# Designing an antibody Fv against a stress-response A/B barrel protein

The target is a stress-response A/B barrel domain-containing protein from Alphaproteobacteria. The site is a mostly helical surface bordered by a strand.

Target sequence: MPQKIKHCVYMQFKPQYSAAERHAILQQLADLKPIMTGFLSIEFGENLDCENKSDCNAGFVIDFASEADLQNYANHPEHQKIGSQLVEMSVGGADGIMVFDLAIE

Starting Fv: VH: EVQLVESGGGLVQPGGSLRLSCAASEFTISSHSMSWVRQAPGKGLEWVSVIFATGLITYADSVKGRFTISRDNSKNTLYLQMNSLRAEDTGVYYCARSSRGYFDYWGQGTLVTVSS VL: DIQMTQSPSSLSASVGDRVTITCQASQDIYESLNWYQQKPGKAPKLLIFDADKLWTGVPSRFSASGSGTDFTFTISSLQPEDIATYYCHQDKDLPFTFGQGTRLEIK

The predicted pose of the binder on its target:
């Protein structure tokens, strides 16, 4: 059985982007589910930072059926278009975005 | 509260055309995926078309080449241009908003009747 | 295309009964399964999304479970206002597809 992956991505949105603009870019990621094999689900939201430990203010988690499906997503032109916008909207650009790809048993 | 109000339904002959409108309020239409879903009398629900927030468009095979989904962001309105109408297109047409795939808000529907 | 098959097509039950409706997908849709209620003459309303999550404001007597190809929707204690047709819907792949519906009546 292919190993399920949680693709966890956290960022600090730049202050000039409103809550509505932040939601819209994350919603565009959600639109990829029905067009990509192995994209099982997405959840996103604001970081409550209840322990005051992070500069990231938002994030999302996508469940993929396999590492191969994650790779197809990462290389997909529709994702790359959205990803470049997300990089532009994030403090530190690509270097400021935290990515964790957790192999789930 | 999010509201979706469809209009433009009516009686039309086979081969005719209609344009449906869906006026959205309390959210920006371009920030969500918007779908048309129809229901023939006494029958189940059938998805017709979606326009994603990015502008990507997809149609059910039964309507490809005959129907065109579009939106006018300045009017916050979704449209469905229906050409070459057939009897099997008869039904109530609902405008629905998608959040993460599921349809969270629906309009009340507008009836399209295609009959000689 | 992913076909969704609901069972039963119609159902009669008494107030207070436990009601169960099933939905089967023709291929694995993981948790991408939603449930809607449609009362006569009205638009559908979302009840359950992502297989088992209750939508805002939906009474707790409604619940659902499943993953993969087999899904179950349950009303724990049927109320008179639950008379409706219930639809499952997969949002895993385009074209989006619905089950044929289950008409629920009160005896």
């Amino acid at each position: 059985m292919p190993q399920k992956i949680k693709h966890c991505v956290y960022m600090q949105f730049k202050p000039q982007y409103s809550a509505a603009e932040r939601h819209a870019i994350l919603q565009q990621l959600a639109d990829l589910k029905p067009i990509m094999t192995g994209f099982l689900s997405i959840e996103f939201g604001e970081n409550l930072d209840c322990e005051n430990k992070s500069d990231c203010n938002a994030g999302f988690v996508i469940d993929f059926a396999s590492e191969a499906d994650l790779q197809n997503y990462a290389n997909h032109p529709e994702h790359q278009k959205i990803g470049s916008q997300l990089v532009e909207m994030s403090v530190g650009g690509a270097d400021g975005i935290m990515v964790f790809d957790l192999a789930i048993e | 509260e999010v509201q979706l109000v469809e209009s433009g339904g009516g009686l039309v002959q086979p081969g005719g055309s209609l344009r449906l409108s869906c006026a959205a309020s309390e959210f920006t239409i371009s920030s969500h995926s918007m779908s048309w879903v129809r229901q023939a009398p006494g029958k189940g629900l059938e998805w017709v078309s979606v326009i994603f927030a990015t502008g990507l468009i997809t149609y059910a095979d039964s309507v490809k080449g005959r129907f065109t989904i579009s939106r006018d962001n300045s009017k916050n309105t979704l449209y469905l241009q229906m050409n070459s109408l057939r009897a099997e297109d008869t039904g109530v047409y609902y405008c629905a908003r998608s959040s993460r795939g599921y349809f969270d808000y629906w309009g009340q529907g507008t009836l399209v009747t295609v009959s000689s | 295309d992913i076909q969704m098959t609901q069972s039963p097509s119609s159902l009669s039950a008494s107030v207070g009964d436990r009601v169960t409706i099933t939905c089967q997908a023709s291929q694995d849709i993981y948790e991408s399964l939603n449930w809607y209620q449609q009362k006569p003459g009205k638009a559908p309303k979302l009840l359950i999304f992502d297989a088992d999550k209750l939508w805002t404001g939906v009474p707790s007597r409604f619940s659902a479970s499943g993953s993969g190809t087999d899904f179950t929707f349950t009303i724990s204690s049927l109320q008179p206002e639950d008379i409706a047709t219930y639809y499952c819907h997969q949002d895993k792949d385009l074209p989006f597809t619905f089950g044929q519906g289950t008409r629920l009546e009160i005896k």

All structures and binding effects here are computed rather than measured, so they may be mistaken. Numbering is sequential along each chain. Binder residues are labelled VH or VL, and each variant is compared with its parent, the best design so far.

## VH Arg100 and the region around target Asp31

The first variant changes VH Phe52 to Met, VH Arg100 to Met and VL Leu94 to Ser. Per the model, binding moves downward from the parent. VH Met100 lies along target Ile42, Glu43 and Phe44 but lacks arginine's hydrogen bond to the backbone there. VH Met52 keeps target Asp31 and gives up target Pro34, which VL Ser94 only grazes. New CDR-H1 contacts with target His23 and Ala24 apparently do not compensate.

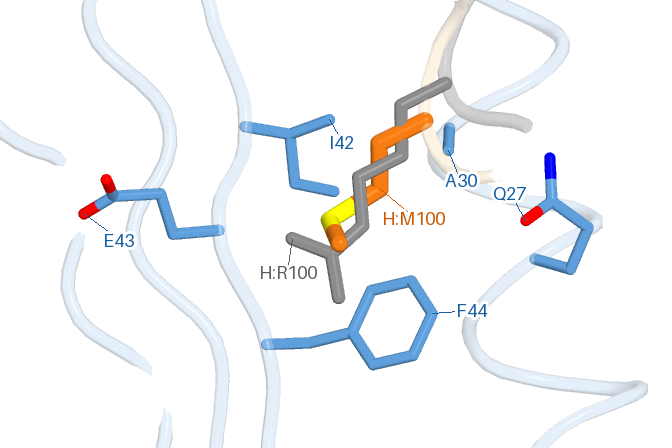
VH Arg100 to Met beside target Ile42, Glu43 and Phe44, with the old side chain gray, the new one orange and target residues blue. Throughout, dashed lines are the polar contacts of just the one model drawn; the discussion ignores those that don't recur across predictions.

Given VH Ser33 to Gly and VH Arg100 to Lys, the model expects diminished binding. Glycine removes the hydroxyl that bonds to target Asp31. Lysine keeps the positive charge and still rests against target Phe44, but misses its backbone. Either lost hydrogen bond could account for the decline.

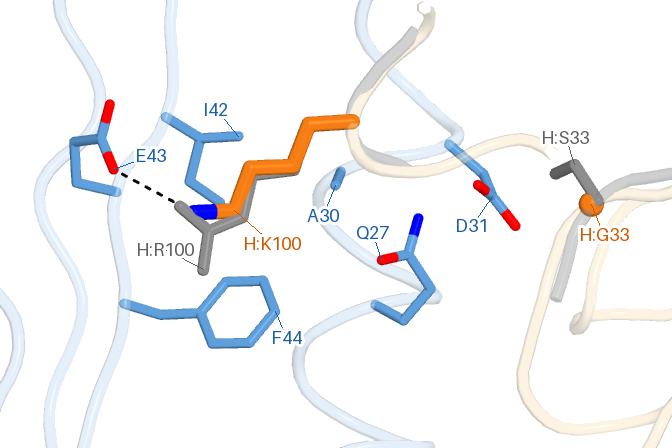
VH Arg100 to Lys and VH Ser33 to Gly, with target Asp31 and Phe44.

For VH Arg100 to Tyr, VL Asp91 to Trp and VL Leu94 to Tyr, the predicted outcome is a large loss. The variant cannot be placed reliably, so its contacts are unknown. Tryptophan cannot reproduce the parent's salt bridge from VL Asp91 to target Lys33, and the added rings may crowd the interface.

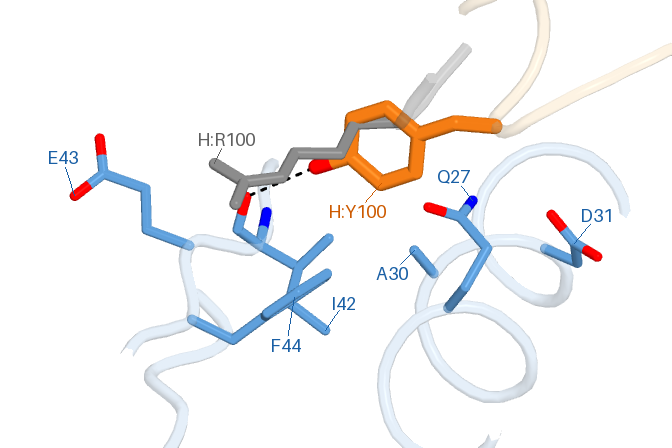
VH Arg100 to Tyr, with target Ala30, Ile42 and Phe44.

With VH Ser33 to His and VL Asp93 to Tyr, the variant is predicted to bind far less strongly than the parent. No dependable complex emerges. In the parent, VL Asp93 only brushes target Pro34, whereas VH Ser33 bonds to target Asp31, where histidine may be too bulky.

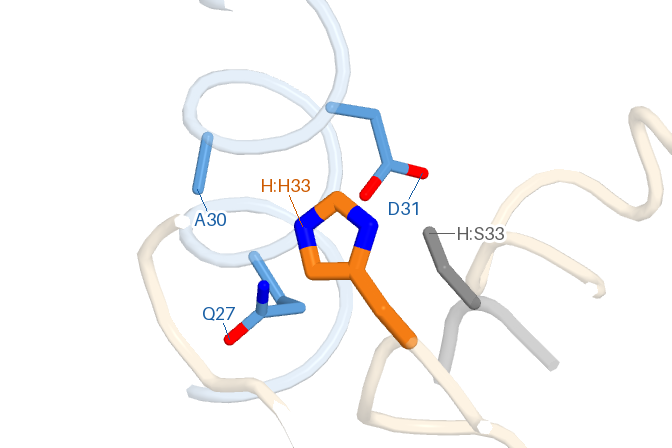
VH Ser33 to His, with target Gln27, Ala30 and Asp31.

## CDR-H1 and the helix at target His23

Changing VH Ser31 to Asn, VH His32 to Tyr and VH Ser99 to Asn renders the Fv a more potent binder in the model. Glancing contacts become packing, with VH Asn31 against target Ala24 and VH Tyr32 against target His23, while VH Asn99 stays marginal. The unchanged VL Tyr30 also gains contact with target Ser41 and a hydrogen bond to target Asp63. The larger CDR-H1 side chains plausibly reach the helix better, though no change is tested alone. This variant becomes the parent.

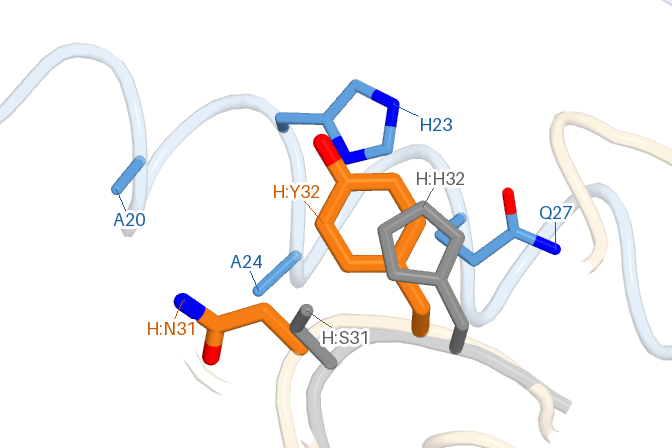
VH Ser31 to Asn and VH His32 to Tyr, with target His23, Ala24 and Gln27.

## CDR-L3 and the target backbone

VH Thr54 to Ser, VL Lys92 to Met and VL Leu94 to Pro are expected to leave the Fv binding much less tightly. Its position on the target is uncertain. In the current parent, VL Lys92 hydrogen-bonds to the backbone of target Lys33, and methionine has no side-chain donor to do the same. Serine also lacks the methyl group of VH Thr54, a residue that sits against target Gln28.

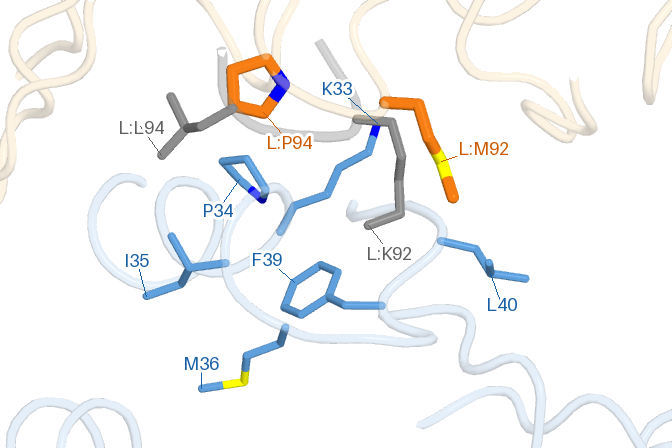
VL Lys92 to Met and VL Leu94 to Pro, with target Lys33, Pro34 and Met36.

After VH Asp104 to Glu and VL Lys92 to Leu, modelled binding moves sharply downward. VL Leu92 loses the backbone hydrogen bond and only skims target Lys33, Pro34, Phe39 and Leu40. Contacts with target His23, Gln27 and Ser41 are lost elsewhere. VH residue 104 has no consistent target contact in either form, so suspicion falls on the leucine.

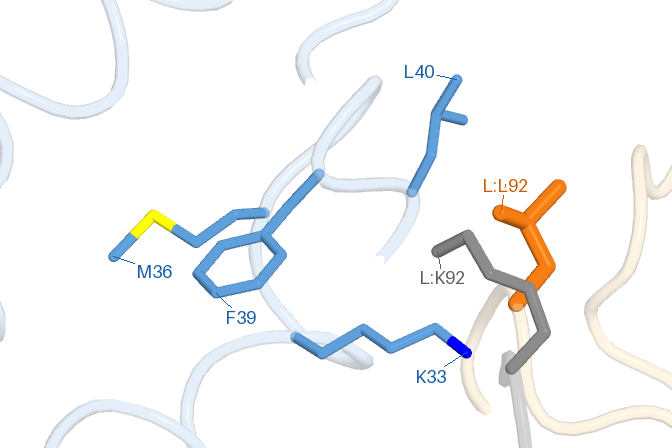
VL Lys92 to Leu, with target Lys33, Phe39 and Leu40.

Given VH Leu56 to Ser, VH Asn99 to Lys and VL Lys92 to Tyr, the model expects greatly diminished binding. It settles on no trustworthy arrangement. Besides replacing the bonding lysine, this variant shortens VH Leu56, which lies against target Glu78 in the parent. The effects cannot be separated.

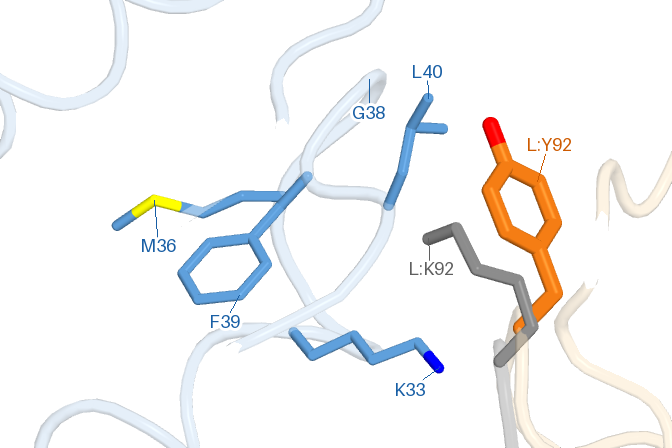
VL Lys92 to Tyr, with target Lys33, Met36 and Phe39.

The computed outcome of VH Asn31 to Ser, VL Asp91 to Asn and VL Lys92 to Tyr is a large loss of binding. The new contacts cannot be read with confidence. In the parent, the changed VL residues hold target Lys33 by its charged side chain and its backbone, and both holds are probably disturbed. The return to VH Ser31 may also loosen contact with target Ala24.

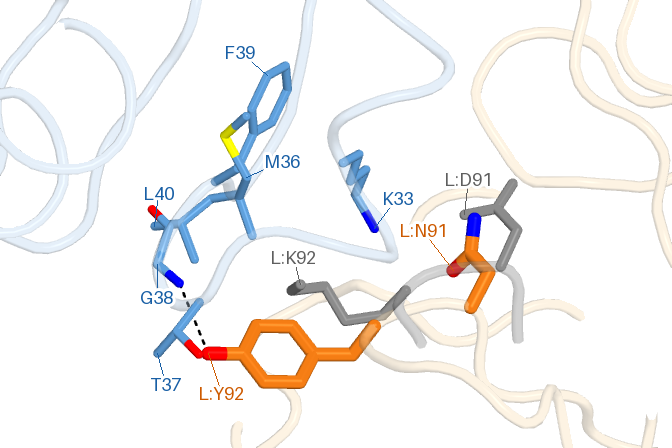
VL Lys92 to Tyr and VL Asp91 to Asn, with target Lys33, Met36 and Leu40.

A variant carrying VH Thr58 to Leu and VL Lys92 to Leu is predicted to bind far less strongly than the parent. VH Leu58 just reaches target Ile35, while VL Leu92 again forfeits the backbone bond. VL Tyr30 loses target Ser41 and Asp63, and VH Phe52 shifts from target Pro34 to Ile35. Similar results with different accompanying changes suggest that leucine is a poor substitute for VL Lys92, despite the hydrophobic residues nearby.

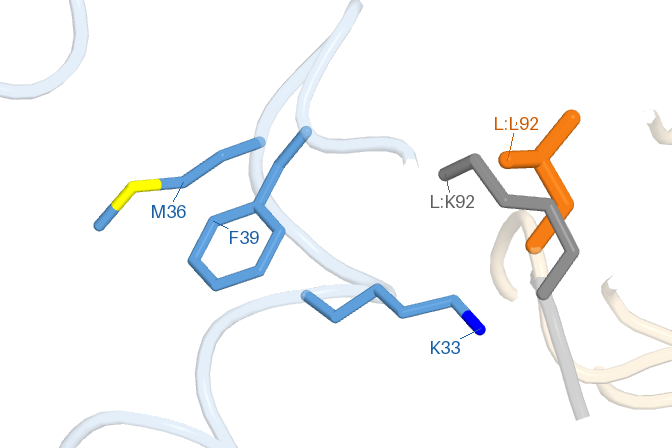
VL Lys92 to Leu, with target Lys33, Met36 and Phe39.

## The surroundings of target Lys33 and Pro34

Changing VH Phe52 to Asn and VL Phe96 to Arg renders the Fv a much weaker binder in the model. Both parent rings lie against target Pro34. In their place, VH Asn52 hydrogen-bonds to the backbone of target Asp31, and VL Arg96 to that of target Lys33 and Met36. VL Tyr30 again loses target Ser41 and Asp63. Burying polar groups means stripping away their water, so the new bonds may not repay the lost aromatic packing.

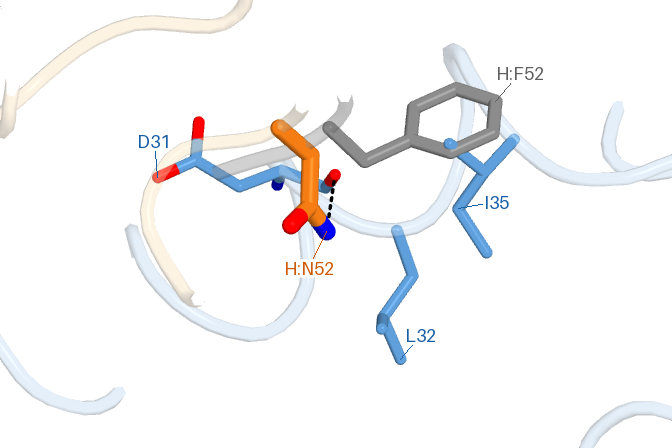
VH Phe52 to Asn, with target Asp31, Leu32 and Ile35 and the parent overlaid on the new pose.

VL Tyr30 to Trp and VL Lys92 to Thr are expected to leave binding much less tight. Tryptophan keeps target Leu40 and reaches target Lys4, but gives up target Ser41 and the hydrogen bond to target Asp63. Threonine has a donor yet misses the backbone of target Lys33, which suggests that length matters too. A new bond from VL Ser32 to the backbone of target Leu40 appears insufficient.

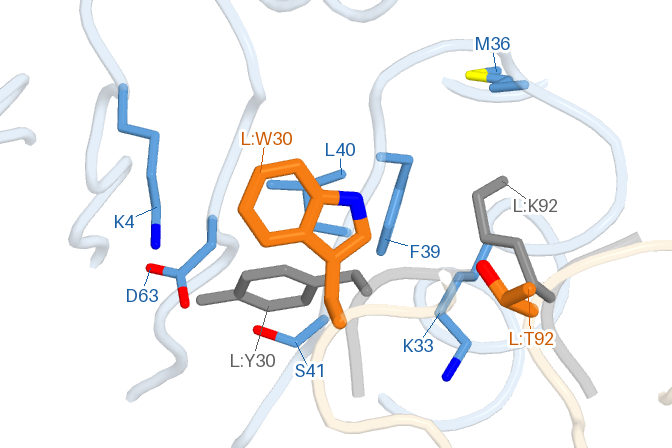
VL Tyr30 to Trp and VL Lys92 to Thr, with target Lys4, Lys33, Leu40 and Asp63.

After VL Asp91 to Asn and VL Asp93 to Ser, predicted binding moves downward. Asparagine resembles aspartate in shape but is neutral, and the salt bridge to target Lys33 fades to a faint contact. VL residue 93 remains peripheral, so the lost bridge is the likelier cause, although CDR-H2 also rearranges its contacts.

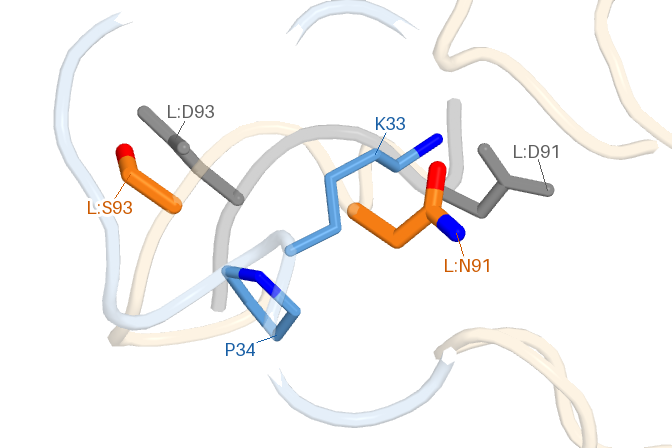
VL Asp91 to Asn and VL Asp93 to Ser, with target Lys33 and Pro34.

Given VH Ser33 to Leu and VL Ser32 to Val, the model expects severely diminished binding. Valine lacks the hydroxyl that bonds to target Lys33. VH Leu33 meets target Asp31 and Pro34 and bonds to the aspartate through its own backbone. However, VH Phe52 loses target Pro34 and VH Ala53 loses its bond to target Asp31, so the leucine may gain its contacts by displacing its neighbours.

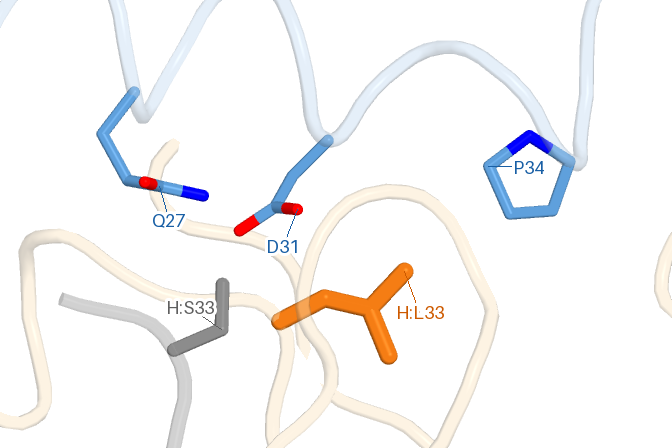
VH Ser33 to Leu, with target Gln27, Asp31 and Pro34.

## The rim of the interface

The predicted outcome of VH Thr58 to Leu and VH Asp104 to Glu is an improvement in binding. Their own contacts do not explain it: VH Leu58 only grazes target Ile35, and VH Glu104 has no lasting target contact. The effect may be indirect. VH Asn31 gains a hydrogen bond to target Gln28, VH Tyr32 moves from target His23 to Gln27, VH Ser33 now bonds to target Asp31 through its backbone, and VH Phe52 leaves target Pro34.

This variant becomes the parent. Each of its changes appears earlier alongside VL Lys92 to Leu, which strengthens the inference that replacing the lysine causes those losses.

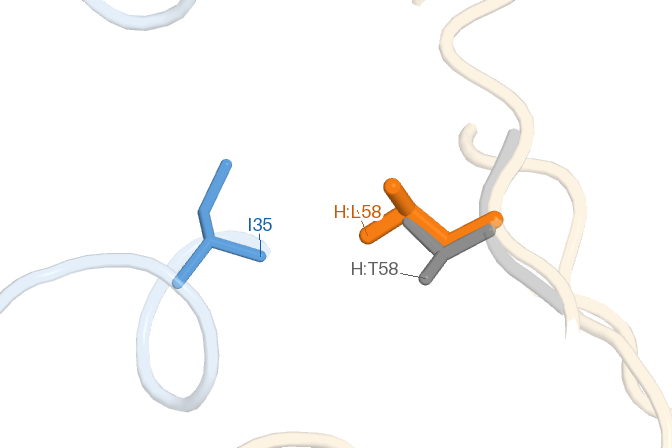
VH Thr58 to Leu, with target Ile35 and the preceding design overlaid on the new pose.

With VH Tyr32 to Asp and VL Tyr30 to Glu, the variant is predicted to bind far less strongly than the parent. No reliable binding geometry is found. The parent's rings cover target Gln27 and Leu40, respectively. The acids offer less packing surface and may be repelled by target carboxylates such as Asp31 and Asp63.

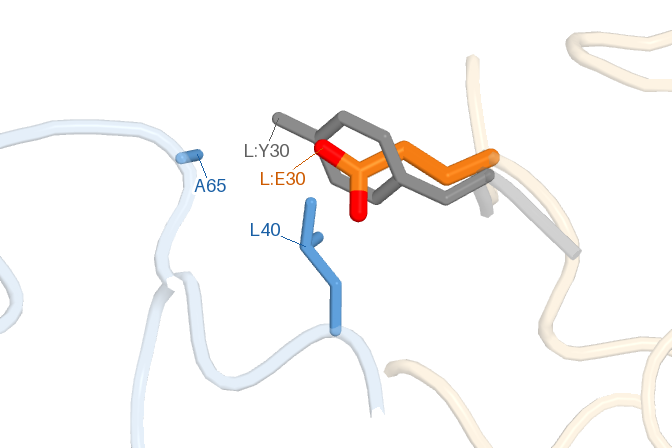
VL Tyr30 to Glu, with target Leu40 and Ala65 and the variant overlaid on the parent's pose.

## The interface as a whole

The best design carries VH Ser31 to Asn, His32 to Tyr, Thr58 to Leu, Ser99 to Asn and Asp104 to Glu, with VL unchanged. It is predicted to bind far better than the start, and its interface is modelled with confidence.

Final Fv: VH: EVQLVESGGGLVQPGGSLRLSCAASEFTISNYSMSWVRQAPGKGLEWVSVIFATGLILYADSVKGRFTISRDNSKNTLYLQMNSLRAEDTGVYYCARSNRGYFEYWGQGTLVTVSS VL: DIQMTQSPSSLSASVGDRVTITCQASQDIYESLNWYQQKPGKAPKLLIFDADKLWTGVPSRFSASGSGTDFTFTISSLQPEDIATYYCHQDKDLPFTFGQGTRLEIK

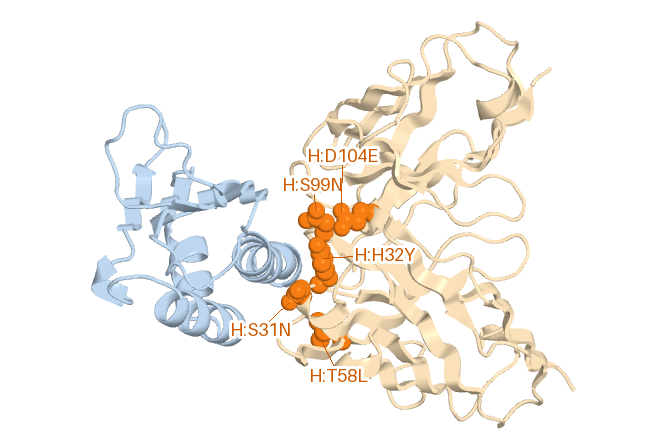
The final complex, with the target pale blue, the binder pale orange and side chains that differ from the start as orange spheres.

The predictions favor polar partners for target Lys33: an acid at VL 91 and a small hydroxyl at VL 32. They also favor keeping VL Lys92. Every variant replacing it fares far worse, although its backbone bond is not among the final contacts. Target Asp31 appears best suited by a small serine at VH 33. Arginine is preferred at VH 100, where it links that aspartate to the strand backbone, now at target Ile42.

Aromatic rings supply much of the modelled packing: VL Phe96 against target Pro34, VH Phe52 against target Asp31, Leu32 and Ile35, VL Tyr30 against target Leu40, and VH Tyr32 against target Gln27. The amides VH Asn31 and Asn99 bond to target Gln28 and Gln27, while VH Thr54 and Leu56 meet the helix at target Glu78.

Because all the changes come in groups, these preferences remain inferences. Within that limit, the predictions argue against enlarging VH Ser33, neutralizing VL Asp91, replacing VL Lys92 or VH Arg100, and exchanging the interface rings for polar or charged side chains.